The target is protein FAM136A: MSGVQLKAVQDLQAQLTKVMEELDHKVFRPQQKAAFQCSIKCTDLRGPQEEMHACLAKCGEPIQRHEAAVMGELQEFQHRVQRCVQQCQDKQATTQDQGKFDKCVSECAVFYQKELASLKPQLMKKR

The starting binder is a nanobody: EVQLVESGGGVVQPGGSLRLSCVASRITIKNKAMAWYRQTPGNQRDWLATILDKVLTIYADSVKGRFTVSRDNAKNTVYLQMNSLRPEDTALYYCRDDNNDYWGQGTLVTVSS

Co-folded model of the target and the binder:
């Protein structure tokens, strides 16, 4: 049976889940706390309303930049995985063999596990 | 035993939409790669889409931008939202648990003018 060649897909999924959990706890929650603390100080301003709103907007900029960078990196990663699997599909059109497709997809998953590990420091990096 | 049951197929005009459902029993789909395939007579099943997690979804070029895969782990269900349907989308649509190589029975989609 062909279940063994799909273990790598499960491993890629598990790795992504762990990366996302680590980003949540080690990066985004601390940044959100800092943004709230920053925002509290903005309410002490005594100038016109526009000054307070500008202050609030600046408090949120670091987490917004980091979230956007992470989203962009993950979208590019997703595109590369998708292209790899599409190439497996293109080969199937000539071979018509489900087992070869599954093996090819498994090879994509193995490759992109390594790529995700290399990407993780970039996702964690402050922007 | 494990069962994947597809539903939501039917007859629709070109440009129309359908939402397919795949309900799993005897397995939990949470943390599993789930995929959609389709098959026309005389051909092998074509891969359409895979959802690894809510964050990572991938699509075959032929359906990218028109089809969306999603999951509801609480209902143990995977969905395929199909928009802008074309006659060449006519096929038997299958759900698959890629982690364990389980397949559903299929649901028929016919797109005819």
């Amino acid at each position: 049976m062909s279940g063994v060649q799909l273990k790598a897909v499960q491993d890629l999924q598990a790795q992504l889940t762990k990366v996302m959990e680590e980003l949540d706890h080690k990066v985004f929650r601390p940044q959100q706390k800092a943004a709230f603390q920053c925002s509290i100080k903005c309410t002490d301003l005594r100038g016109p309303q526009e000054e307070m709103h500008a202050c609030l907007a600046k408090c949120g900029e670091p987490i917004q930049r980091h979230e956007a960078a992470v989203m962009g990196e993950l979208q590019e990663f997703q595109h590369r995985v998708q292209r790899c699997v599409q190439q497996c599909q293109d080969k199937q059109a000539t071979t018509q063999d489900q087992g070869k497709f599954d093996k090819c997809v498994s090879e994509c998953a193995v490759f992109y596990q390594k790529e995700l590990a290399s990407l993780k420091p970039q996702l964690m990096k402050k922007r | 035993e494990v069962q994947l049951v597809e539903s939501g197929g039917g007859v629709v005009q070109p440009g129309g939409s359908l939402r397919l459902s795949c309900v799993a029993s005897r397995i939990t789909i949470k943390n599993k790669a789930m995929a959609w395939y389709r098959q026309t007579p005389g051909n092998q099943r074509d891969w359409l889409a895979t959802i690894l997690d809510k964050v990572l979804t991938i699509y075959a070029d032929s359906v990218k931008g028109r089809f969306t895969v999603s999951r509801d782990n609480a209902k143990n269900t995977v969905y395929l939202q199909m928009n802008s349907l074309r006659p060449e989308d006519t096929a038997l649509y299958y759900c698959r648990d890629d982690n364990n190589d389980y397949w559903g029975q299929g649901t028929l989609v016919t797109v005819s003018s």

The site is mostly helical, with hydrophobic target residues such as L16, V81 and V85 lying among many glutamines. The binder meets it with its CDR2 loop and framework, while R96 in CDR3 forms a salt bridge with target D102. Numbering is sequential along each chain, and all swaps are in the binder. Every structure and binding change here is a computed prediction, not a measurement.

Round 1 swaps N to D at position 31, Y to K at 59 and D to L at 98. The design ranks better and becomes the current lead. Binder K59 keeps the backbone hydrogen bond to target Q82, and D31 still only grazes target Q13. L98 brushes target L6 and now V9, which may suit leucine better than a charge, though no swap can be credited alone.

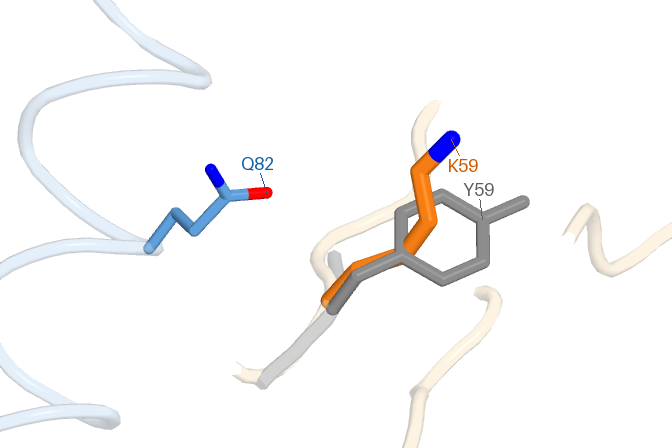
Y to K at position 59, with the old side chain gray, the new one orange and target Q82 blue. These views use one predicted model apiece and draw its polar contacts as dashes; the text follows the consensus of the predictions, so the two can differ.

Round 2 swaps L to H at position 56 and N to L at 99. Predicted binding is much weaker, and the binder cannot be placed reliably. Its L56 had rested against target L16, F77 and Q78, a largely hydrophobic patch that may disfavor the more polar histidine.

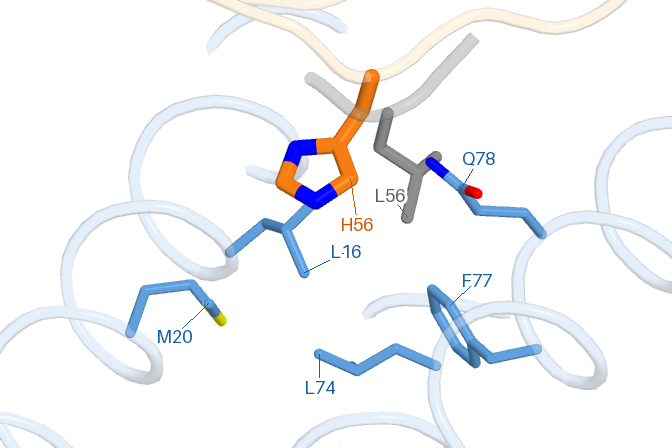
L to H at position 56, with target L16, F77 and Q78.

Round 3 swaps I to M at position 58, R to N at 96 and D to L at 101. It ranks far worse. The binder shifts, and neither N96 nor L101 holds a steady contact. Neutral asparagine cannot keep the salt bridge to target D102, a plausible part of the cost.

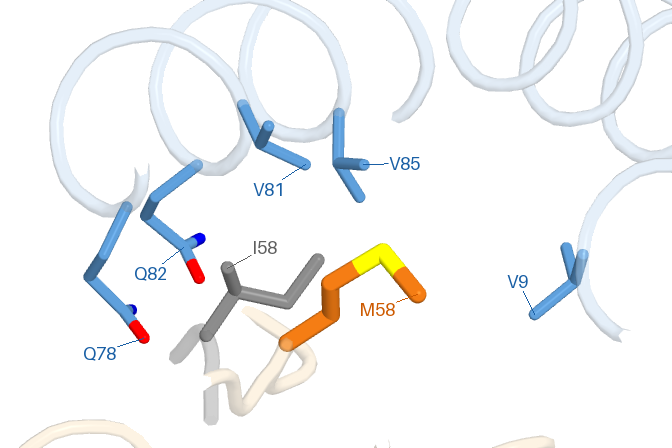
I to M at position 58, with target V81, Q82 and V85.

Round 4 swaps L to P at position 56 and K back to Y at 59. The modelled interaction gets much weaker. Proline retains target Q78 but loses L16 and F77, and binder position 59 loses its backbone bond to target Q82. Tyrosine made that bond in the starting design, so distortion by proline is the likelier cause.

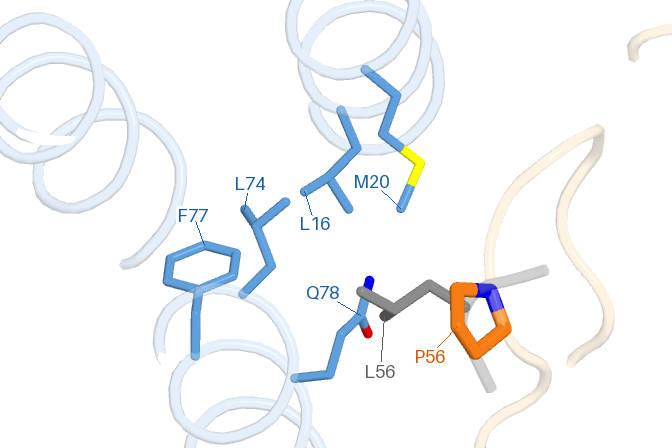
L to P at position 56, with target L16, F77 and Q78.

Round 5 swaps T to E at position 57, I to L at 58 and D to Y at 101. This ranks far worse. The old residues contacted target Q78, V81, V85 and L6, among others, but with no dependable new arrangement, the cause stays unclear.

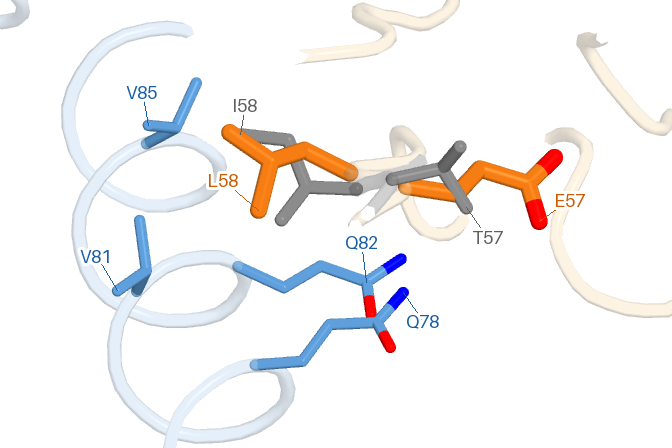
T to E at position 57 and I to L at 58, with target Q78, V81 and V85.

Round 6 swaps L to V at position 52, I to L at 58 and K to R at 59. The variant is predicted to bind more weakly. Positions 58 and 59 keep their partners and V52 meets target Q13, while binder N43 loses a hydrogen bond to target Q96. These small differences hardly explain the decline.

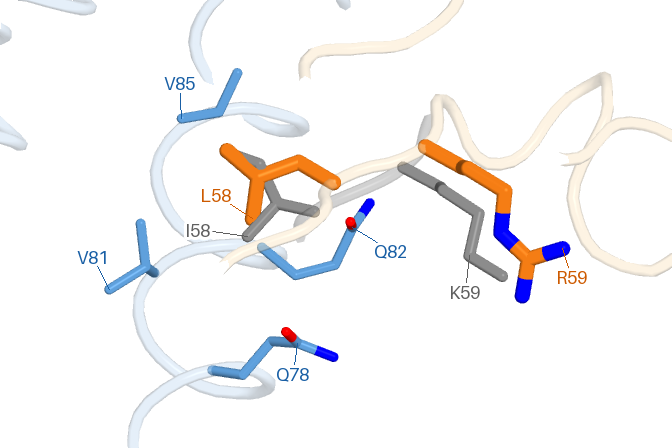
I to L at position 58 and K to R at 59, with target V81, Q82 and V85.

Round 7 swaps D to S at position 53, L to Y at 56 and T to N at 57. It ranks far worse, and its placement is uncertain. Every replacement of binder L56 has accompanied a large drop, suggesting that leucine's shape suits the surface around target L16.

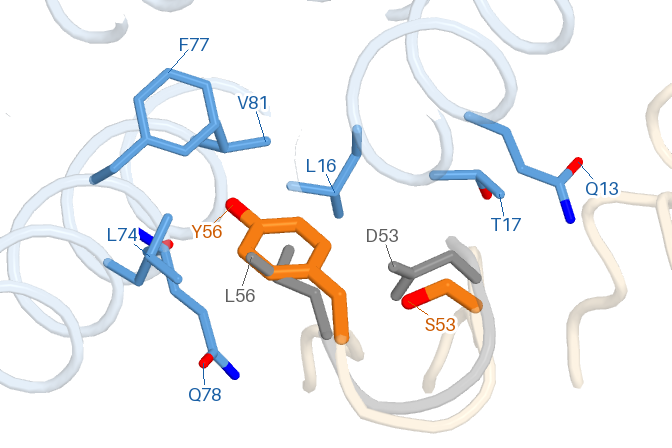
D to S at position 53 and L to Y at 56, with target L16, F77 and Q78.

Round 8 swaps D to I at position 53 and I to L at 58. The modelled interaction gets stronger, making this the current lead. Isoleucine replaces a carboxylate against target L16, probably a better match for that nonpolar side chain, and binder L52 now reaches it too. Binder L58 keeps target V81 and Q82 but lets go of V85; its own contribution is unresolved.

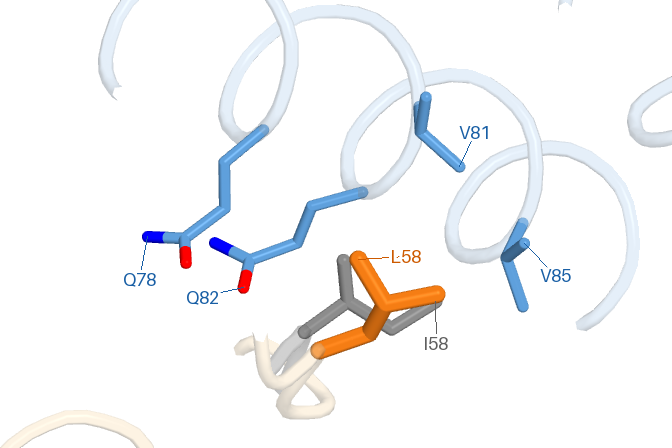
I to L at position 58, with target V81, Q82 and V85.

Round 9 swaps L to Y at position 52, V to W at 55 and T to I at 57. The design is predicted to bind more tightly, and all three swaps carry forward. Where valine scarcely reached the target, W55 spreads across target L16, M20, L74 and F77. Y52 lies against target L12 and L16, and I57 keeps the backbone bond to target Q78. The large rings probably help by burying more hydrophobic surface.

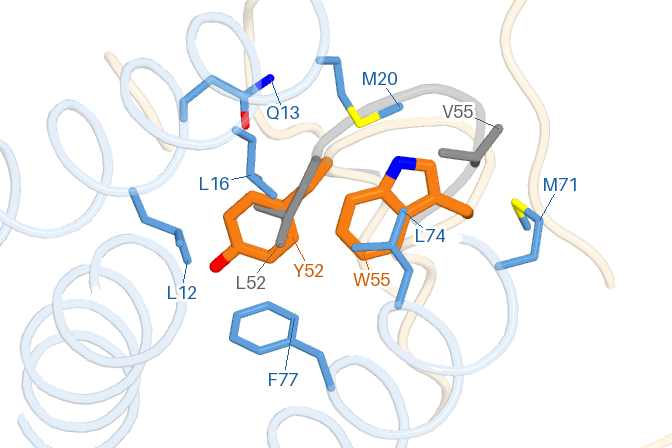
L to Y at position 52 and V to W at 55, with target L12, L16, M20, L74 and F77.

Round 10 swaps Y to R at position 52, I to L at 53 and N to T at 100. It ranks far worse than the current lead, with no trustworthy docking. Arginine would bring charge to target L12 and L16, where the tyrosine ring sat, a likely mismatch.

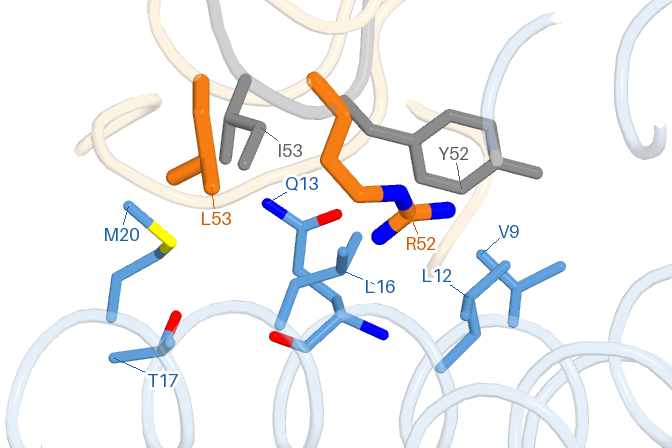
Y to R at position 52 and I to L at 53, overlaid on the earlier pose, with target L12 and L16.

Round 11 swaps D to S at position 31 and W to Y at 55. Predicted binding weakens sharply. Position 31 remains peripheral, while Y55 touches target M20, M71 and L74 but gives up L16 and F77. The smaller ring seems unable to span the patch that tryptophan covers.

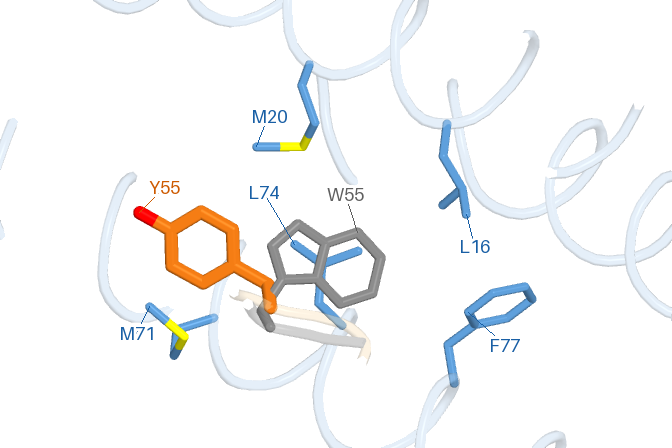
W to Y at position 55, with target L16, M20, M71, L74 and F77.

Round 12 swaps D to T at position 31, R to V at 96 and D to N at 101. The modelled interaction gets much weaker, and no reliable complex emerges. Valine cannot pair with the charge of target D102, which may matter, although binder D101 had also held target M1.

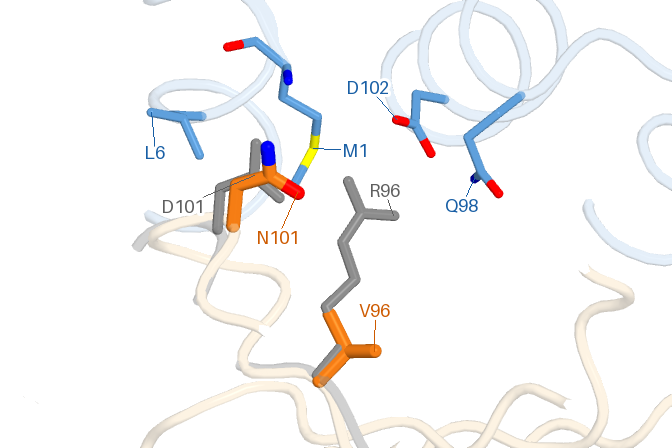
R to V at position 96 and D to N at 101, overlaid on the earlier pose, with target M1 and D102.

Round 13 swaps K to Y at position 32, I to V at 57 and R to K at 96. It ranks far worse, again without a settled placement. Lysine preserves the charge, so target D102 may need arginine's reach and geometry, but the other swaps could be responsible.

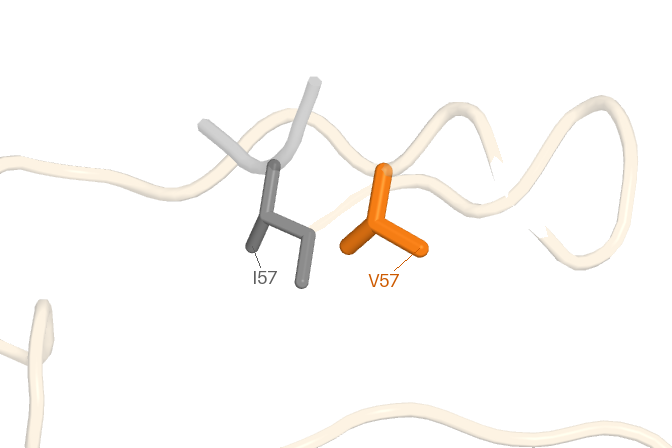
I to V at position 57, with no target residue near enough to draw.

Round 14 swaps D to G at position 31 and Y to F at 52. The variant is predicted to bind more weakly. F52 keeps tyrosine's partners and adds target V9, so local packing does not explain this. Contacts lost elsewhere, with target V81 and M1, or glycine's flexibility may contribute.

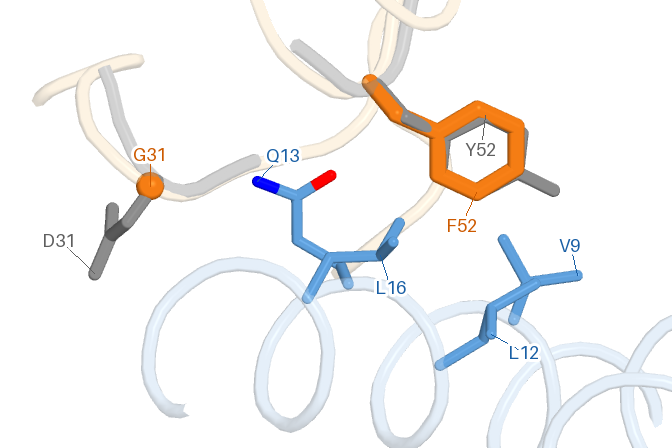
D to G at position 31 and Y to F at 52, with target V9, L12, Q13 and L16.

Round 15 swaps Y to L at position 52, K to T at 59 and N to Y at 100. It ranks worse. T59 keeps its backbone bond, and Y100 finds no steady partner. L52 only skims target L12 and loses target L16, suggesting that the ring fills this space better.

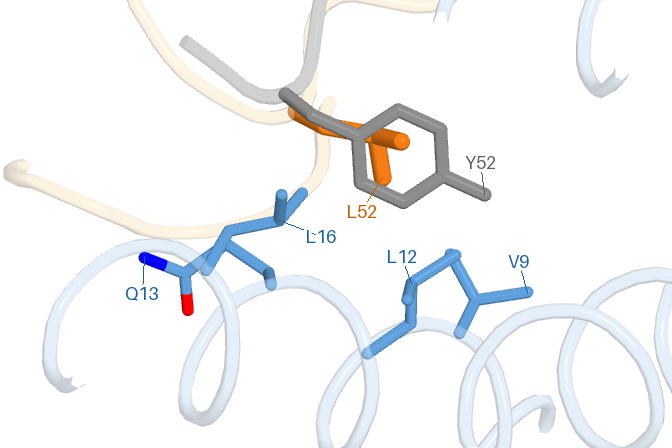
Y to L at position 52, with target V9, L12, Q13 and L16.

Round 16 swaps I to D at position 57 and L to K at 58. The modelled interaction gets far weaker. The binder docks differently: D57 loses the backbone bond to target Q78, and K58 moves to target V85 and C88. The cost of burying charge beside target V81 may drive the rearrangement.

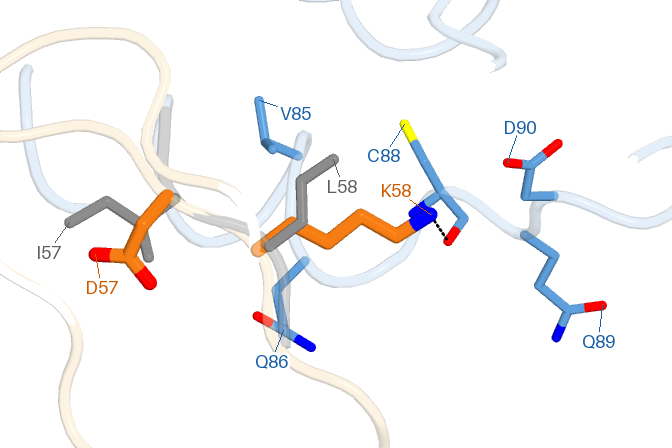
I to D at position 57 and L to K at 58, with the old binder overlaid on the new pose beside target V85, Q86 and C88.

The best design comes from round 9 and ranks far better than the start, carrying D31, Y52, I53, W55, I57, L58, K59 and L98: EVQLVESGGGVVQPGGSLRLSCVASRITIKDKAMAWYRQTPGNQRDWLATIYIKWLILKADSVKGRFTVSRDNAKNTVYLQMNSLRPEDTALYYCRDLNNDYWGQGTLVTVSS

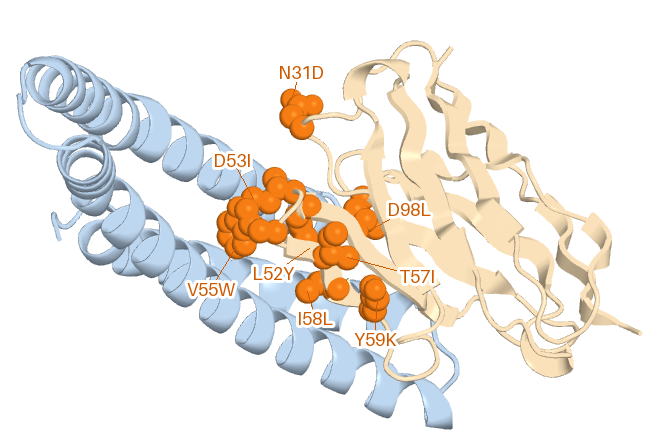
The final complex, with the target pale blue, the binder pale orange and changed side chains as orange spheres.

The predictions favor a hydrophobic CDR2. That means large rings at binder Y52 and W55 over target L12, L16, M20, L74 and F77, and aliphatic side chains at 53, 56 and 58 along target L16, V81 and V85. Binder positions 57 and 59 bond through their backbones to target Q78 and Q82, framework W47 covers target V85, Q89 and F101, and arginine at 96 pairs with target D102.

They disfavor charge at binder positions 52, 57 and 58, a smaller ring at 55, and replacing L56 or R96. Because the swaps always came in groups, each of these preferences remains an inference.